The binder covered a mostly helical surface of a MarR family transcriptional regulator from Thermodesulfobacteriota, where acidic side chains lay among a few basic and hydrophobic ones. The binder was a nanobody (VHH) of 113 residues. All structures and binding effects described here came from a structure prediction model and are informed guesses rather than measurements.

Target sequence: MSFIMTESLAFIVYRTAMKLRTEMLRRLKPFGVTPEQWLVLDCLAEQDGVSQRELAGRTFKDNPATTRILDKLMALGLIRRDDNNTDRRAFFIVITDKGRDLRDRILPIAEEMNEDAGRGISVENKTRLFALMNHLQKNMDGQ

Starting nanobody: DVQLVESGGGLVQPGGSLRLSCAASESIVSKYAMAWYRQGPGEQRELVAVIYLKGSTDYADSVKGRFTISRDNAKNMVYLLMSNLRPEDTAVYYCNRGFRAPWGQGTQVTVSS

In silico complex, binder last:
Amino acid sequence: MSFIMTESLAFIVYRTAMKLRTEMLRRLKPFGVTPEQWLVLDCLAEQDGVSQRELAGRTFKDNPATTRILDKLMALGLIRRDDNNTDRRAFFIVITDKGRDLRDRILPIAEEMNEDAGRGISVENKTRLFALMNHLQKNMDGQ
Amino acid sequence: DVQLVESGGGLVQPGGSLRLSCAASESIVSKYAMAWYRQGPGEQRELVAVIYLKGSTDYADSVKGRFTISRDNAKNMVYLLMSNLRPEDTAVYYCNRGFRAPWGQGTQVTVSS
């Protein structure tokens, strides 16, 4: 059982992601946000005023999960929705000043975690790892 | 929104030197690990050098001892000093704060005999 799980490509990637998430959660504890909420906040700080669909595509590729995260971020006053006045149903998601200030406080912590996670991995292997992970994701987008 | 403007590329003979510069539109150089990438004709973009937030650096084996990454936080600039250039260093060079969009236009380095 456990031997088969550790031999699986998909499972080692999944377990690695879980371990990284657990460590990021620990480092984010003083700020009161989860790694998923941080990812959305950082994404909006880099490109503000995007639709929820575009945001989901850049982050989790999962609309229900993104909606849940956005609701929590709005309750914290970190983001807001602006109406699309031409039509219905689309909202643009905008980071607030409070959200941008919090993101700026977290950013050095996130950068340090990325450095820690990559310690001892060569520049060539980082490039290869990035390419391999993108390839795996593309296979899952798939058919 | 952040803009990154690379400059300093050009045509140089083998064994020559160039200094690339990267100007950021916002104060980001002191807040992020910064890196140089390159893309040769028909190739994928590859990481060349990185300078971490705490100041340590790392390099691709193909450029170790020849290239030096540095930054000037006061000027919000990142640099790549390239020496002993070889034809295989011919590429468009980009700076960024990781594998993140958007990218600048890059600066062309051509090393030709």

Residues are numbered sequentially along each chain, without an antibody numbering scheme. Each design was compared with the parent, meaning the best design up to that point.

## Design 1: position 58

The p.Asp58Glu variant, altered in CDR2, was set against the starting nanobody, and its predicted binding was superior. Asp58 had only grazed the target's Ile121, Val123 and Lys126, whereas Glu58 formed a salt bridge with Lys126. The binder's Ala60 also came to rest on target Val123. In this setting, the extra methylene may have helped the carboxylate reach the lysine. This design became the parent.

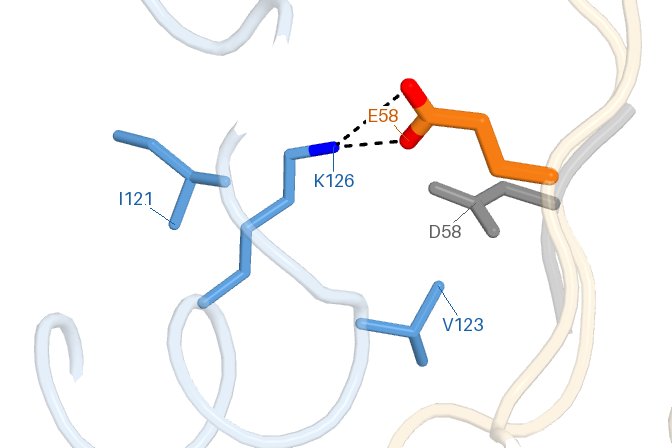
The p.Asp58Glu substitution near Ile121, Val123 and Lys126, with the old side chain gray, the new one orange and target residues blue. In every panel, a dashed line is a polar contact in that particular model; the text counts only contacts that most of the models share.

## Design 2: position 100

After p.Arg100Leu in CDR3, the binder likely bound far more loosely. Arg100 had formed a salt bridge with target Glu46, and the variant could not be placed reliably on the target. A branched, oily side chain may have been unwelcome beside that carboxylate, so the lost charge was not necessarily the cause. The parent was kept.

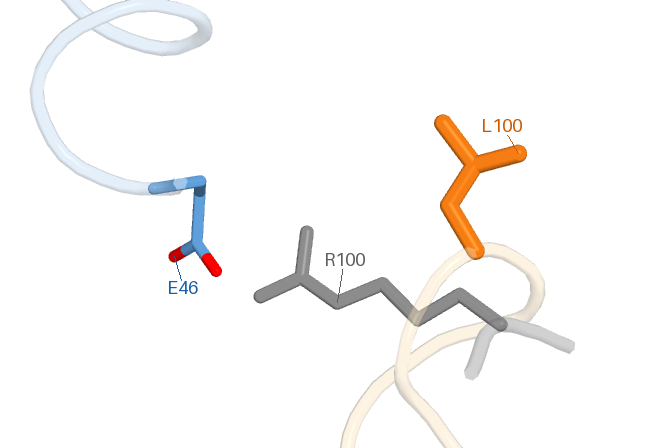
The p.Arg100Leu substitution near target Glu46, overlaid on the earlier design's pose.

## Design 3: position 99

The predicted effect of p.Phe99Arg, in CDR3, was strongly detrimental. Phe99 had lain against the target's Thr127 and Phe130, and with arginine the model found no convincing binding mode. That patch presumably suited an aromatic ring better than a charged group that is costly to take out of water. The substitution was discarded.

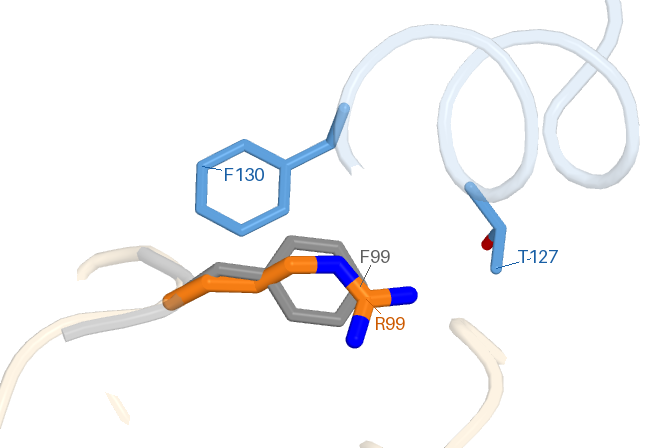
The p.Phe99Arg substitution near target Thr127 and Phe130, overlaid on the earlier design's pose.

## Design 4: positions 32, 59 and 100

A variant combining p.Tyr32Leu, p.Tyr59Pro and p.Arg100Lys was far inferior to the parent in predicted binding. In CDR1, Tyr32 had hydrogen-bonded to target Arg103 and rested on Leu107 and Glu111. Tyr59 in CDR2 had just brushed target Val123, while Arg100 had paired with Glu46.

No dependable complex emerged. Leucine lacks the hydroxyl and ring of tyrosine, proline can distort a strand, and lysine presents its charge differently from arginine, but blame could not be apportioned. None was retained.

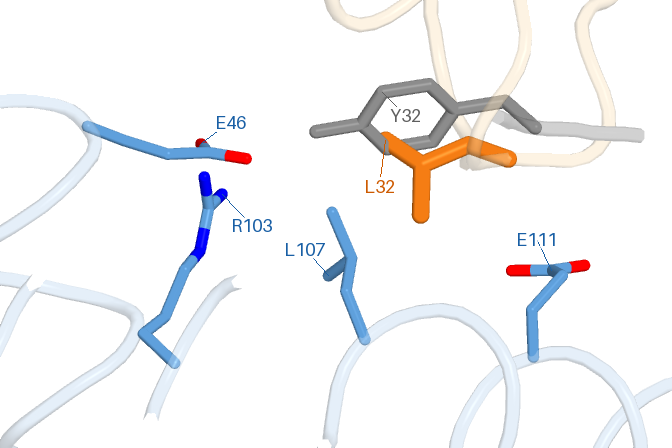
The p.Tyr32Leu substitution with target Glu46, Arg103, Leu107 and Glu111.

## Design 5: positions 31, 52 and 56

After p.Lys31Asp in CDR1, with p.Tyr52Phe and p.Ser56Thr in CDR2, the binder likely bound much more weakly. Lys31 had lightly touched target Leu107 and Glu111. Tyr52 had leaned on target Glu115 and hydrogen-bonded to Lys126, and Ser56 had hydrogen-bonded to Glu115.

The variant's placement was uncertain. An acid near Glu111, a missing hydroxyl and an added methyl group were all possible contributors. The parent stayed unchanged.

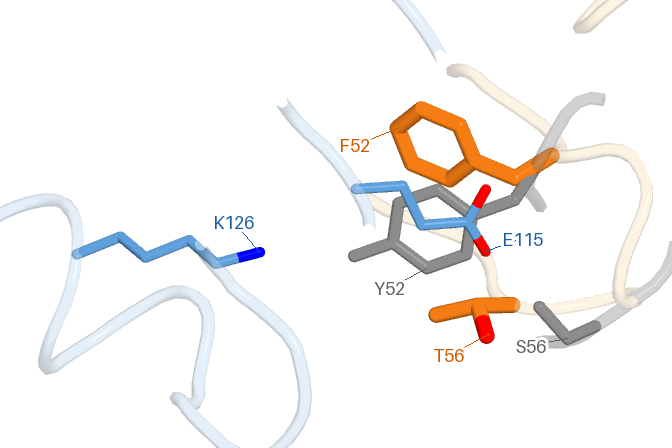
The p.Tyr52Phe and p.Ser56Thr substitutions with target Glu115 and Lys126.

## Design 6: position 54

The computed effect of p.Lys54Arg, in CDR2, was favorable. Lys54 had formed a salt bridge with target Glu112. Arg54 instead lay along Glu112, hydrogen-bonded to its backbone and made salt bridges with Glu115 and Asp116. The charge was the same, so the gain probably came from the broad guanidinium group, which can engage several acceptors at once. This design became the parent.

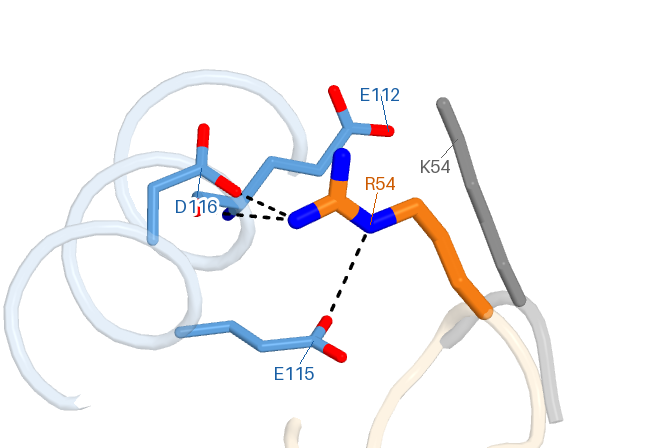
The p.Lys54Arg substitution with target Glu112, Glu115 and Asp116.

## Design 7: position 56

Set against the new parent, the p.Ser56Phe variant showed far inferior predicted binding. The hydrogen bond from Ser56 to target Glu115 disappeared, and the phenyl ring made only glancing contact with that residue. The carboxylate apparently needed a polar partner, which phenylalanine could not supply. Serine was kept.

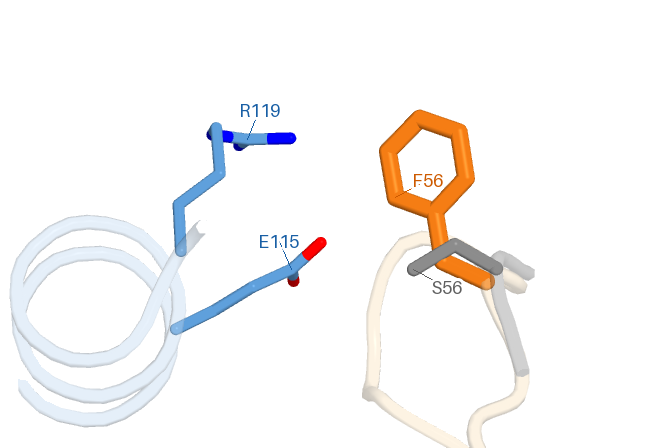
The p.Ser56Phe substitution with target Glu115 and Arg119.

## Design 8: position 33

After p.Ala33Ser in CDR1, the binder likely bound as before. Both alanine and serine hydrogen-bonded to target Glu111 through their backbone. A main-chain contact can survive a small side-chain change, and the added hydroxyl found no evident partner on the target. Alanine remained in the parent.

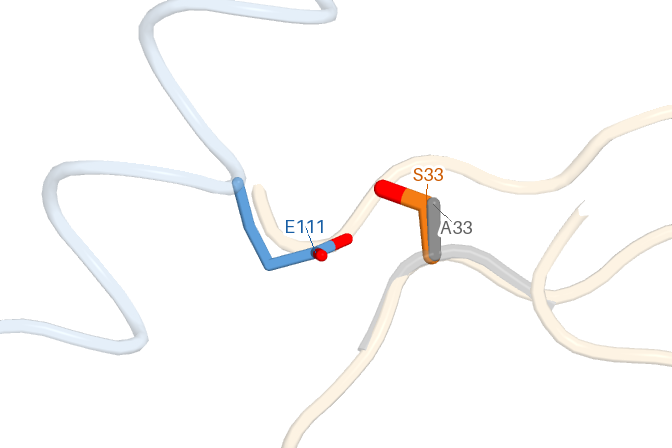
The p.Ala33Ser substitution with target Glu111.

## Design 9: positions 31, 32 and 53

The joint effect of p.Lys31Leu, p.Tyr32Asp and p.Leu53Lys on modelled binding was severely detrimental. In the parent, Lys31 had rested on target Leu107, and Leu53 in CDR2 on Pro108. Tyr32 had hydrogen-bonded to target Glu46 and Arg103 while packing against Leu107 and Glu111.

The variant had no trustworthy pose. Replacing the ring with a short acid between target glutamates was a plausible cause, although the other substitutions could also have mattered. All were dropped.

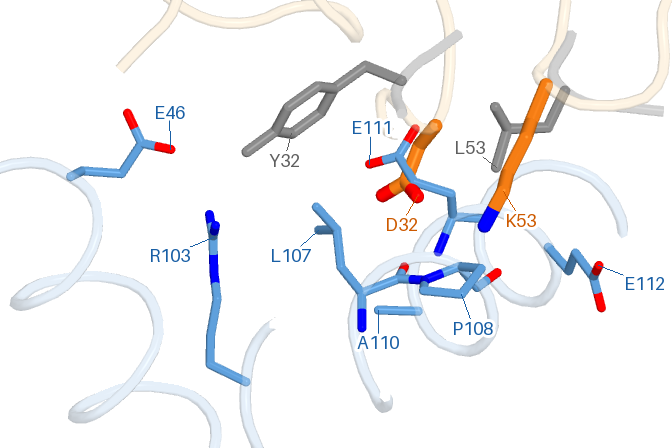
The p.Tyr32Asp and p.Leu53Lys substitutions near target Glu46, Arg103, Leu107, Pro108, Glu111 and Glu112, overlaid on the earlier design's pose.

## Design 10: positions 30, 56 and 98

The variant carrying p.Ser30Gly, p.Ser56Arg and p.Gly98Leu was superior to the parent in predicted binding. Where Ser56 had hydrogen-bonded to target Glu115, Arg56 packed against it and formed a salt bridge. Positions 30 in CDR1 and 98 in CDR3 had no persistent target contact before or after.

Elsewhere, the binder's Phe99 gained packing on Lys126, and its Arg100 paired with Asp42 while nearing the like-charged Arg103. Hydrogen bonds from binder Tyr32 to Glu46 and from the backbone of framework Leu47 to Thr127 were lost. Arg56 offered the most direct explanation, but the others might have reshaped the loops, so none earned sole credit. All three entered the new parent.

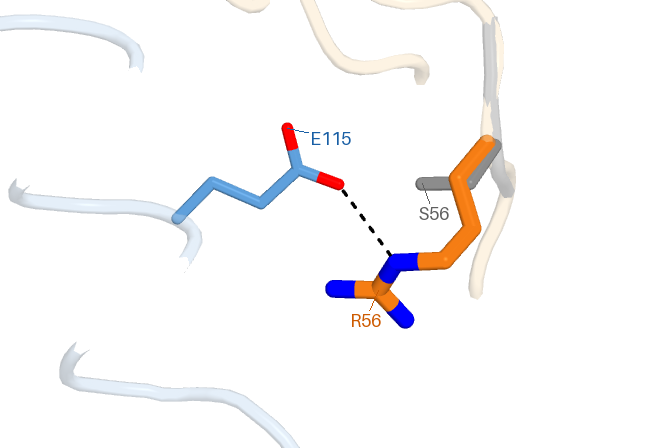
The p.Ser56Arg substitution with target Glu115.

## Design 11: position 59

After p.Tyr59Trp, the binder likely bound about as well as the parent. Tryptophan, like tyrosine, only skimmed target Val123. At the rim of the interface, the larger ring seemed to find nothing more to pack against. Tyrosine was kept.

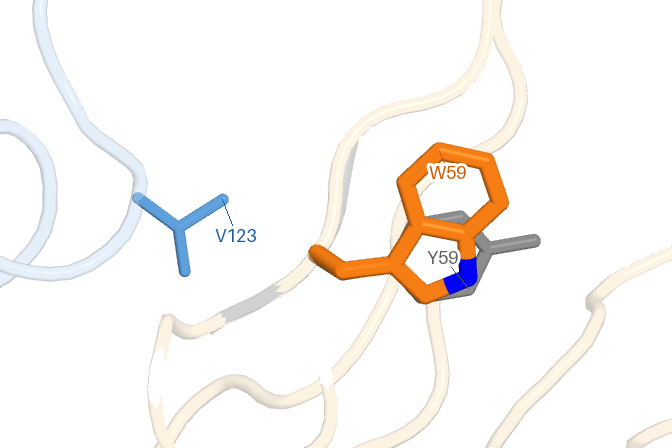
The p.Tyr59Trp substitution with target Val123.

## Design 12: position 58

The predicted effect of p.Glu58Tyr was strongly detrimental. Glu58 had paired with target Lys126, and the variant could not be positioned with confidence. Tyrosine removed the negative charge and added a bulky ring, either of which may have disrupted this site. The parent was retained.

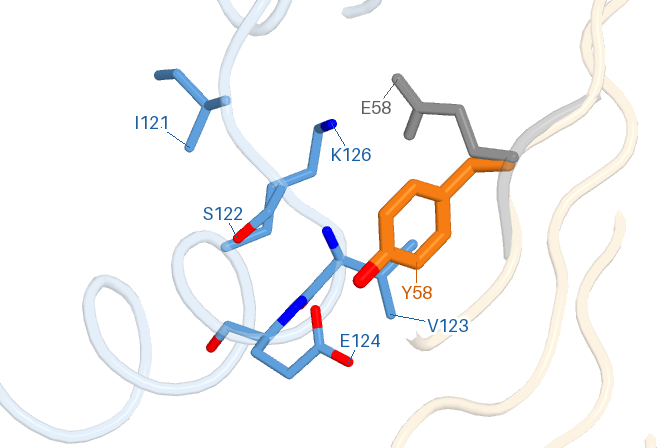
The p.Glu58Tyr substitution near target Ile121, Ser122, Val123, Glu124 and Lys126, overlaid on the earlier design's pose.

## Design 13: position 58

The p.Glu58Asp variant was indistinguishable from the parent in computed binding. This reversed the first substitution, yet aspartate now made the salt bridge with target Lys126 too. The intervening changes may have brought the lysine within its reach, suggesting that the advantage of a longer acid depended on its surroundings. Glu58 stayed.

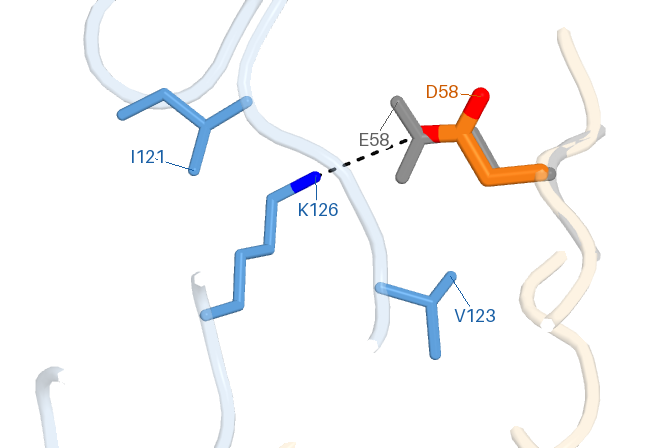
The p.Glu58Asp substitution with target Ile121, Val123 and Lys126.

## Design 14: positions 31, 53 and 97

After p.Lys31Pro, p.Leu53Arg and p.Arg97Asn, the binder likely bound far more loosely. Pro31, like the lysine, hardly touched target Leu107 and Glu111. Arg53 preserved the packing on target Pro108 and added a salt bridge with Glu112. In CDR3, however, Asn97 lost the salt bridge that Arg97 had made with Glu46 and found no lasting contact.

The binder's Phe99 also lost its packing on Lys126 and Phe130, and its Arg56 came near the like-charged target Arg119. A loosened CDR3 may have outweighed the new ion pair, though no substitution was tested alone. None was carried forward.

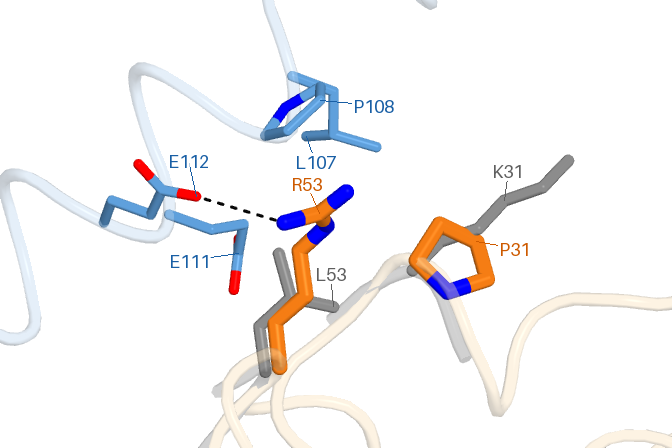
The p.Leu53Arg and p.Lys31Pro substitutions with target Leu107, Pro108, Glu111 and Glu112.

## Design 15: position 100

The modelled effect of p.Arg100Gly was neutral. Arg100 had formed salt bridges with target Asp42 and Glu46 while sitting close to Arg103, whereas glycine made no stable contact. Relief of repulsion may have offset the lost attraction. The charge was thus dispensable here, so the earlier result with leucine perhaps reflected that side chain itself or the different parent. Arg100 was kept.

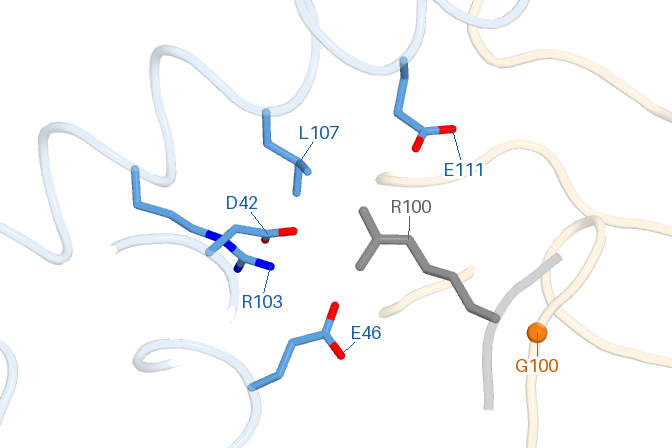
The p.Arg100Gly substitution with target Asp42, Glu46, Arg103, Leu107 and Glu111.

## What the predictions favored

Design 10 was the best overall, with a confidently modelled interface and predicted binding far better than at the start. It carried p.Ser30Gly, p.Lys54Arg, p.Ser56Arg, p.Asp58Glu and p.Gly98Leu.

Final nanobody: DVQLVESGGGLVQPGGSLRLSCAASESIVGKYAMAWYRQGPGEQRELVAVIYLRGRTEYADSVKGRFTISRDNAKNMVYLLMSNLRPEDTAVYYCNRLFRAPWGQGTQVTVSS

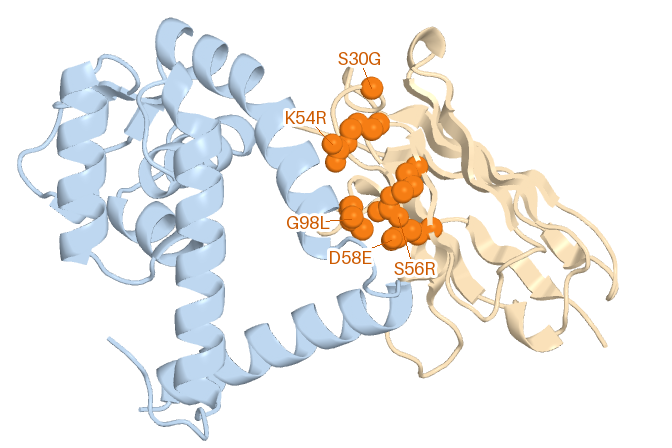
The whole final complex, with the target pale blue, the binder pale orange and side chains that differ from the start as orange spheres.

The predictions favored matching CDR2 to the target's charges: arginine at binder position 54 against Glu112, Glu115 and Asp116, a polar partner such as arginine at 56 for Glu115, and an acid at 58 for Lys126. They also favored keeping the binder's aromatic Phe99 on Phe130. Binder Tyr32 against Arg103, Leu107 and Glu111, Tyr52 on Glu115, Leu53 on Pro108 and Arg97 paired with Glu46 appeared worth preserving, although each was changed only in combination.

Serine at 33, tryptophan at 59 and glycine at 100 were tolerated without predicted gain. The substitutions to avoid, by the model's account, were phenylalanine at 56, tyrosine at 58, arginine at 99 and leucine at 100, which put largely nonpolar groups beside target charges or a charge on its aromatic patch.